The target was a Crp/Fnr family transcriptional regulator from Sulfurimonas sp., possibly one domain of it: MLSLETLKKISIFQNLNERELQLLLSISKIEKFRQNEILFYEKEQPKYLTFLLSGVVKIYKVDAKNNEIILHRCLANNFVAEMALFEKIPYPASAAFETDGSVLEIDFEKFKEYFFSNPEITMELFKSLTQKIKYLDNVISLNVVLDSTARVAKYICENSEALSMKHNKLAQYLHITPETLSRIFKKFTKLGFVVKKEGIYTIVDRDSLEILFE

The starting design was a 65-residue helical minibinder: SEIERRLKKYAILLVISDKSEKEIIEFGQDFINFILKEYKGKGYSKDELEEIGKQFWEILNKLMQ

Folding the sequences together gives this model.
């Protein structure tokens, strides 16, 4: 099941020679999971460097009423919860498969012993972390835009009088700056969602506005 | 469809952001790569994934005009 070919397909290991790949193989295993199976629980001590080969893994917490609160989803070709290993802390959340899938589990202590002195490996780990930071920055940026845009879209869809309000007053009601509100209306106009006629906005494409707050 | 609405929502958000056209395309590529990995993990076929990607770029290009 686990082979040198499988390991070579993982970008962080692509530059390892055959001897290094054999060593990696000797400290690694593949584990298969079915939908809804638990990968690890919150507060467990991490032992393996875990790489998601296939499937989708949800990262979640359980509240006092046993409701799952999903924090993040891990996609294939990424490490899962490696920060807990590097920081030497228990897993801060639980992980479970949302689909069938598989992981590569690497003994972390042996991986450190064998590979952390390899500058190509450490550089690939840095690149992997940089890619995650870029992804998170993008998500944060769009969530900020989504929050204010969705509030404006929802309010004007549900309150026809909002379209005739002064922007300063409407911005105050929506807890955004007047500059932000004006930019949102300008963009809605450019996209054809509203039109401005004689100083009054009218909704033209209600469905596109509703998508933003569904 | 639910997928189409999800694609359109993100496309609208990209266009109304304060990003340059180059940034919109780059972030759009990051989003669609993320989405396609998610649906591949859910068992969508190669043909279905190609259609989702095509649909996203069609929506985004229309909104950028």
């Amino acid at each position: 099941m686990l082979s040198l070919e499988t390991l070579k397909k993982i970008s962080i290991f692509q530059n390892l020679n055959e001897r290094e790949l054999q060593l990696l193989l000797s400290i690694s295993k593949i584990e298969k999971f079915r939908q809804n199976e638990i990968l690890f629980y919150e507060k467990e001590q991490p032992k393996y460097l875990t790489f998601l080969l296939s499937g989708v893994v949800k990262i979640y917490k359980v509240d006092a009423k046993n409701n799952e609160i999903i924090l993040h989803r891990c996609l294939a070709n990424n490490f899962v919860a490696e920060m807990a290993l590097f920081e030497k802390i228990p897993y801060p959340a639980s992980a479970a498969f949302e689909t069938d899938g598989s992981v590569l589990e690497i003994d972390f202590e042996k991986f450190k012993e064998y590979f952390f002195s390899n500058p190509e490996i450490t550089m690939e780990l840095f690149k992997s972390l940089t890619q995650k930071i870029k992804y998170l920055d993008n998500v944060i940026s769009l969530n900020v835009v989504l929050d204010s845009t969705a509030r404006v879209a929802k309010y004007i869809c549900e309150n026809s009088e909002a379209l005739s309000m002064k922007h300063n007053k409407l911005a105050q009601y929506l807890h955004i700056t007047p500059e932000t509100l004006s930019r949102i209306f300008k963009k809605f106009t450019k996209l054809g969602f509203v039109v401005k006629k004689e100083g009054i906005y009218t909704i033209v494409d209600r469905d596109s506005l509703e998508i933003l707050f569904e | 469809s639910e997928i189409e609405r999800r694609l359109k929502k993100y496309a609208i958000l990209l266009v109304i952001s304060d990003k340059s056209e180059k940034e919109i395309i780059e972030f759009g590529q990051d989003f669609i790569n993320f989405i396609l990995k998610e649906y591949k993990g859910k068992g969508y076929s190669k043909d279905e994934l190609e259609e989702i990607g095509k649909q996203f770029w069609e929506i985004l290009n229309k909104l950028m005009q």

Every statement about binding here is a prediction from a modelled interface, with structures and outcomes computed rather than measured.

The binder's first helix made most of the contacts. Its Lys9, Ile12, Leu13, Leu14 and Ile16 covered a largely nonpolar target surface including Leu142, Val145, Leu146, Phe193 and Leu212, while its Arg5 formed salt bridges with the target's Asp207 and Glu214. From the second helix, Phe27 met the target's Asn138, and Phe34 and Lys37 met its Leu75. The third helix set Leu63 against the target's Leu191.

The first design carried Phe34Tyr, an edit predicted to be harmless. The phenylalanine had rested against the target's Leu75 and Tyr135. Tyrosine kept Leu75, left Tyr135 and hydrogen-bonded to the backbone of Arg73, apparently an even trade. The starting design remained the current lead.

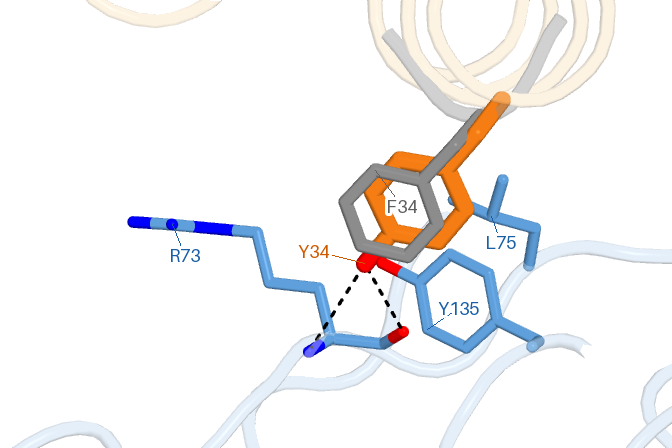
Phe34Tyr is shown near the target's Arg73, Leu75 and Tyr135, with the old side chain gray, the new one orange and target residues blue. Throughout, dashed lines are the polar contacts of just the one model drawn; a bond that most other predictions lack is treated as absent in the text.

Phe27Asn and Leu63Val together were also predicted to be harmless. Both smaller side chains drew away from their target partners, Asn138 and Leu191 respectively, while the binder's Glu38 picked up Leu75. That new contact may have offset the losses. Neither edit was kept.

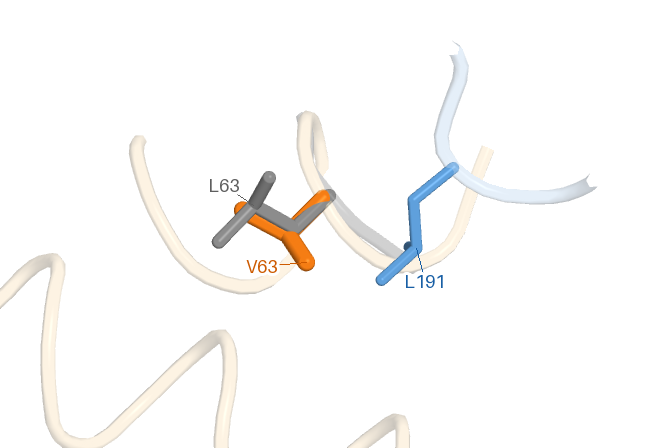
Leu63Val is shown beside the target's Leu191.

Pairing Phe34Tyr with Lys37Glu was predicted to be helpful, and this design became the current lead. Tyr34 lay against the target's Arg73 and Leu75. Residue 37, now negative instead of positive, left Leu75 and only grazed Gly55 and Val56, and the binder's Lys19 gained a hydrogen bond to Asn138. Since Phe34Tyr alone had changed little, the glutamate probably mattered, alone or with the tyrosine, though its sparse contacts did not show how.

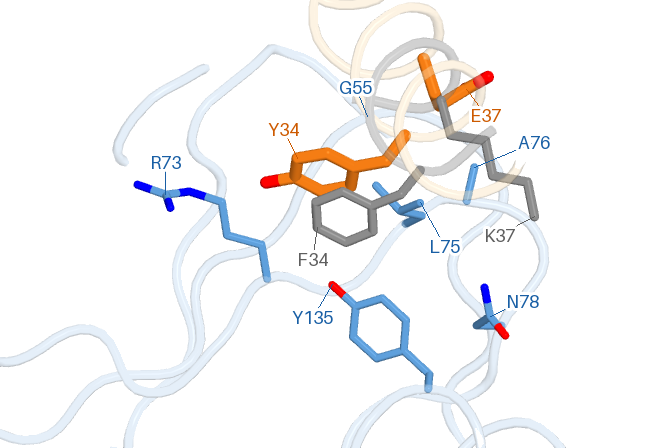
Phe34Tyr and Lys37Glu are shown with the target's Gly55, Arg73, Leu75 and Tyr135.

Phe27Tyr was predicted to be harmful and was dropped. Either ring sat against the target's Asn138, but with the added hydroxyl present, the binder's Lys19 lost its hydrogen bond to that residue. Disturbing this site may have cost more than was gained from a new salt bridge between binder Asp30 and target Lys134 and a bond from Tyr34 to the Arg73 backbone.

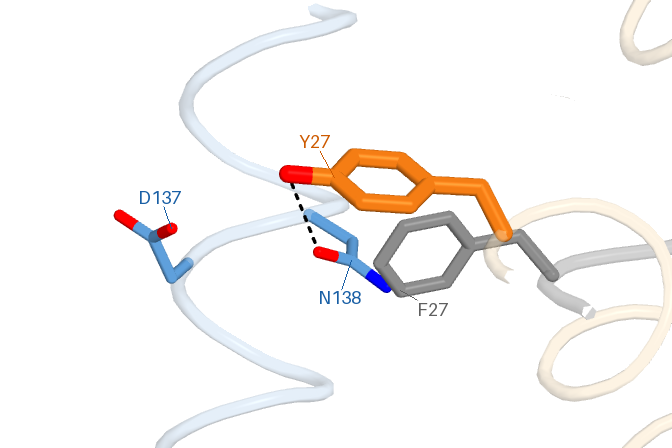
Phe27Tyr is shown near the target's Asp137 and Asn138.

The next design combined Glu26Asp with the reversal Tyr34Phe and was predicted to be harmless. Glu26 had scarcely reached the target's Lys134, so the shorter aspartate had little to lose. Phe34 kept Arg73 and Leu75 and added Val56, suggesting that the hydroxyl was dispensable. The current lead stood, still with Tyr34.

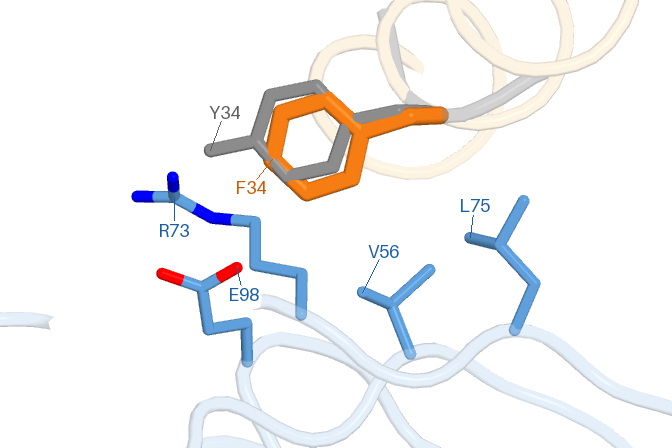
Tyr34Phe is shown near the target's Val56, Arg73 and Leu75, with the old binder laid onto the new pose.

Tyr10Phe with Ile16Arg was predicted to be very harmful and was discarded. Tyr10 had hydrogen-bonded to the target's Asn138 and leaned on Leu142, while Ile16 had nestled against Val145, Thr149 and Lys187. The variant could not be placed reliably, so its contacts were unknown. Losing the hydroxyl, or putting a positive charge in a partly nonpolar site beside Lys187, could have been responsible.

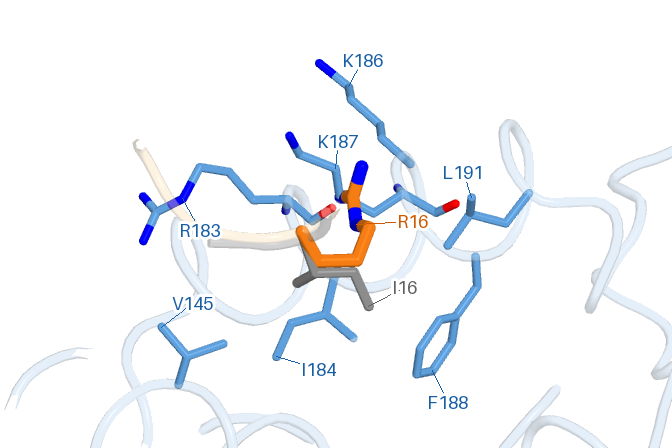
Ile16Arg is shown near the target's Val145, Ile184, Lys187 and Phe188, with the variant laid onto the earlier design's pose.

Ile16Met, predicted to be helpful, was carried into the current lead. Methionine gave up the target's Val145, kept Thr149 and Lys187, and reached Ile184 and Phe188. Its long, unbranched, nonpolar side chain probably fitted this pocket better. The backbones of binder residues 16 and 17 now hydrogen-bonded to Lys187, and bonds also appeared from Lys19 to the target's Ser141 and from Glu37 to its Gly55 backbone.

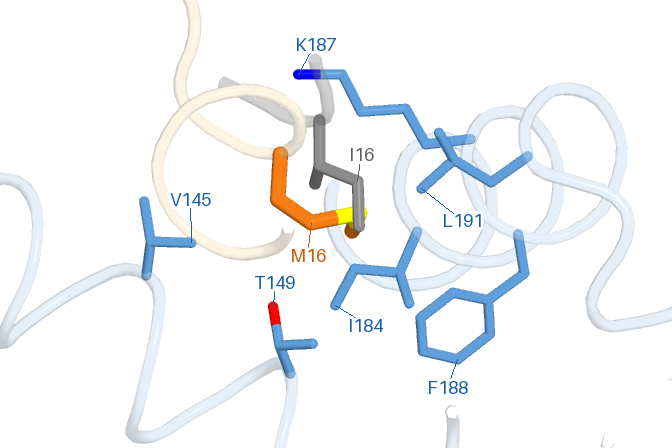
Ile16Met is shown among the target's Val145, Thr149, Ile184, Lys187 and Phe188.

A design with Lys8Glu and Glu37Ser was predicted to be strongly harmful. Glu8 stayed against the target's Ile211 but lacked the lysine's hydrogen bond to Ser208, and it brought negative charge toward an acidic stretch. The short Ser37 lost hold of both Gly55 and Val56. Either edit could have contributed, and neither was retained.

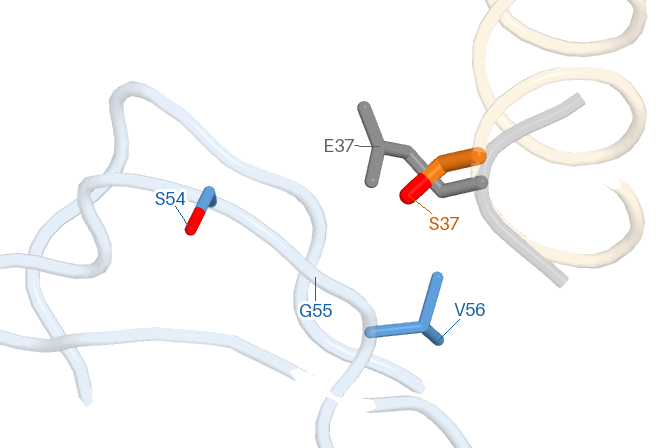
Glu37Ser is shown beside the target's Ser54, Gly55 and Val56.

On its own, Glu37Asn was predicted to be harmful. The shorter, neutral side chain abandoned the target's Gly55 and Val56 for Leu75, and the binder's Tyr10 and Lys19 both lost their hydrogen bonds to Asn138. Glutamate's reach or charge may therefore have helped position the binder as a whole, and it stayed in the current lead.

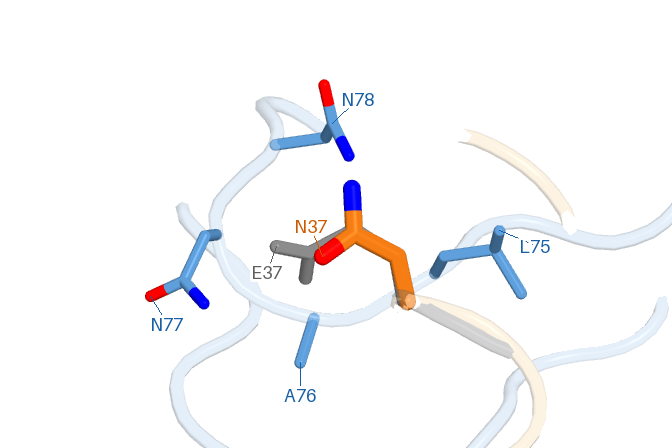
Glu37Asn is shown near the target's Leu75, Ala76, Asn77 and Asn78, with the old binder laid onto the new pose.

The edit Val15Met was predicted to be helpful and joined the current lead. Both side chains touched the target's Leu191, so the longer methionine may simply have covered it more snugly. Glu37's hydrogen bond to the Gly55 backbone disappeared, which suggested that this bond alone did not account for the glutamate's value.

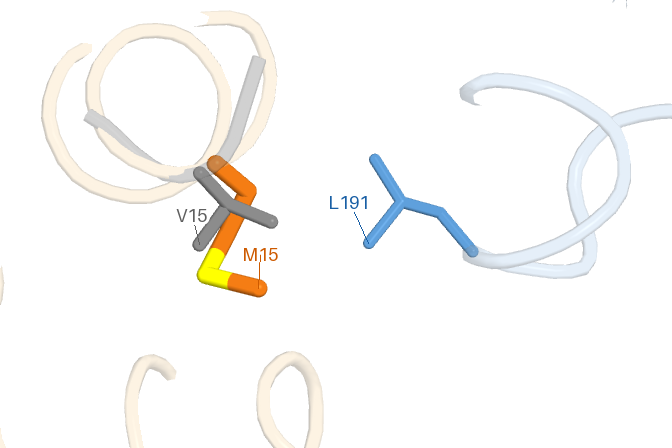
Val15Met is shown beside the target's Leu191.

Together, Tyr10Leu and Glu37Tyr were predicted to be harmful and were set aside. Leucine could not hydrogen-bond to the target's Asn138 and hardly reached Leu142, while the bulky Tyr37 sat on Leu75 in place of Val56. New contacts from the binder's Asp18 and Phe31 apparently did not compensate, and the two edits' effects could not be separated.

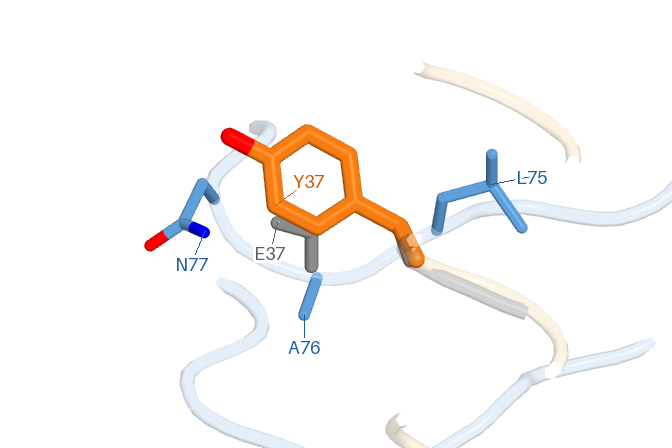
Glu37Tyr is shown near the target's Leu75, Ala76 and Asn77, with the old binder laid onto the new pose.

The pair Phe27Ile and Leu63Ile was predicted to be very harmful and was not kept. Ile27 only brushed the target's Asn138, and Ile63 lost Phe193 and most of its contact with Leu191. Isoleucine branches close to the backbone and may have fitted poorly. Yet Phe27Asn with Leu63Val had loosened similar contacts harmlessly in the starting design, so lost packing did not fully explain the drop.

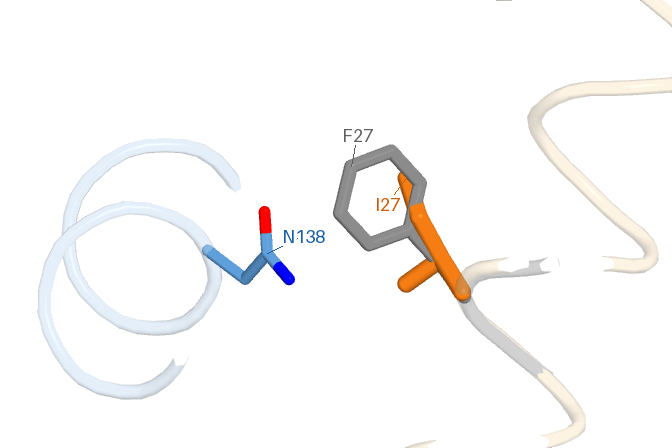
Phe27Ile is shown beside the target's Asn138, with the old binder laid onto the new pose.

Combining Asp18Gly with Phe27Asp was predicted to be harmful, leaving the current lead unchanged. Glycine removed a salt bridge to the target's Lys187, and the backbone bond from neighbouring Ser17 went too, perhaps because the binder's loop had loosened. Asp27 kept little of the ring's contact with Asn138. Either loss might have mattered.

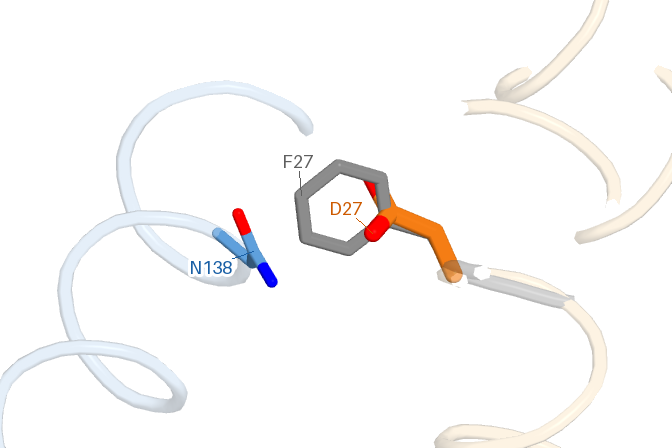
Phe27Asp is shown beside the target's Asn138, with the old binder laid onto the new pose.

The single edit Ile12Asn was predicted to be strongly harmful and was rejected. Isoleucine had fitted among the target's Phe193, Ser208 and Leu212. Asparagine kept Phe193 and hydrogen-bonded to the Ser208 backbone but lost Leu212, while the binder's Lys8 lost its bond to Ser208 and Lys9 slipped off Leu212. Burying a polar amide sheds bound water, a cost the new bond probably could not repay in this greasy site.

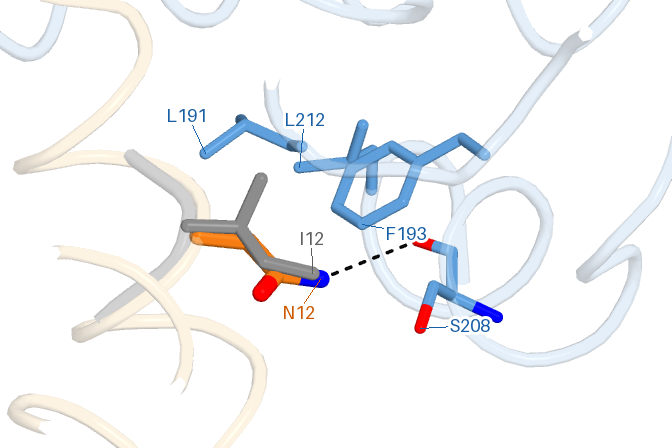
Ile12Asn is shown among the target's Leu191, Phe193, Ser208 and Leu212.

Tyr34Asp was predicted to be harmless, and the current lead kept its tyrosine. Aspartate retained the target's Leu75 but lost Val56 and Arg73, while the binder's Glu26 formed a salt bridge with Lys134. With phenylalanine, tyrosine and aspartate all tolerated, position 34 seemed to contribute little that required a ring.

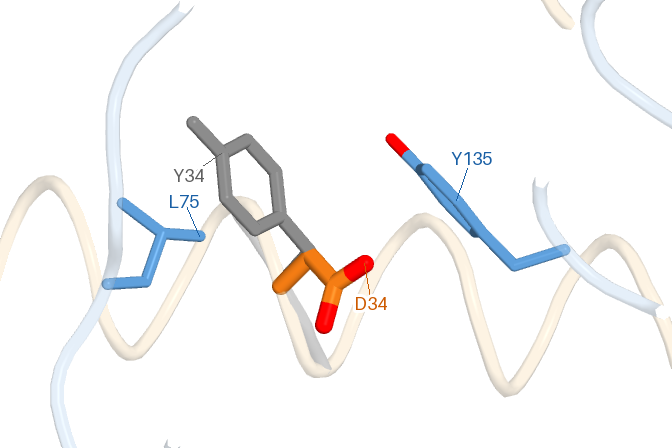
Tyr34Asp is shown near the target's Leu75 and Tyr135, with the old binder laid onto the new pose.

Lys8Arg with Met16Gln was predicted to be very harmful and was not adopted. Arg8 preserved the positive charge and the contact with the target's Ile211, but not the hydrogen bond to Ser208. Gln16, similar to methionine in length but polar, kept the backbone bond to Lys187 yet lost Ile184. Size and charge alone seemed insufficient, though neither edit was tested separately.

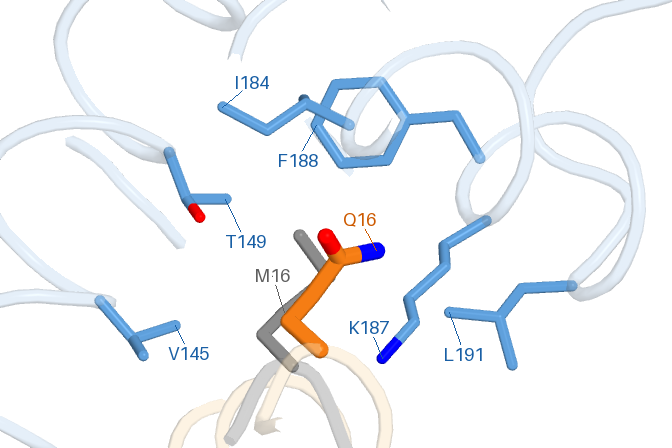
Met16Gln is shown among the target's Thr149, Ile184, Lys187 and Phe188.

The best design overall carried Val15Met, Ile16Met, Phe34Tyr and Lys37Glu, and was predicted to bind far better than the start, with a confidently modelled interface: SEIERRLKKYAILLMMSDKSEKEIIEFGQDFINYILEEYKGKGYSKDELEEIGKQFWEILNKLMQ

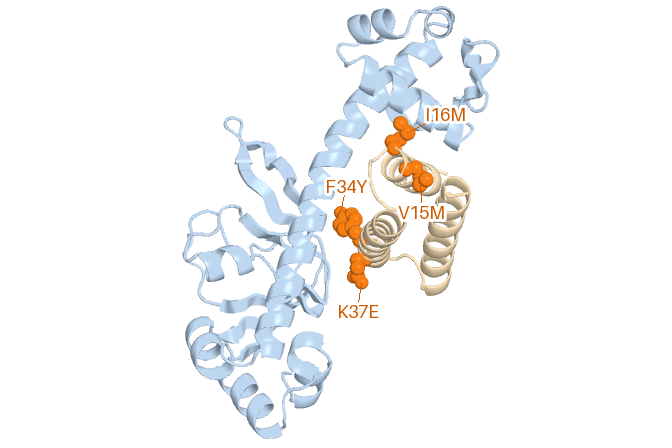
The whole final complex is shown with the target pale blue, the binder pale orange and side chains that differ from the start as orange spheres.

For this target, the predictions favored a first helix with well-fitted nonpolar side chains: isoleucine at 12 against the target's Phe193 and Leu212, methionine at 15 on Leu191, and methionine at 16 reaching Ile184 and Phe188. They argued against polar replacements at 12 and, less directly, at 16.

Around that core, they favored keeping the binder's Lys8 by the target's Ser208, Tyr10 by Asn138 and Asp18 by Lys187, although these were changed only in pairs. The salt bridges of the binder's Arg5 were present at both start and finish but went untested. Glutamate was preferred at 37, beside the target's Val56, with asparagine a change to avoid. Phe27 and Leu63 were the safest choices at their positions, despite one tolerated pair of replacements, and even tyrosine at 27 was disfavored. Position 34 offered the most freedom.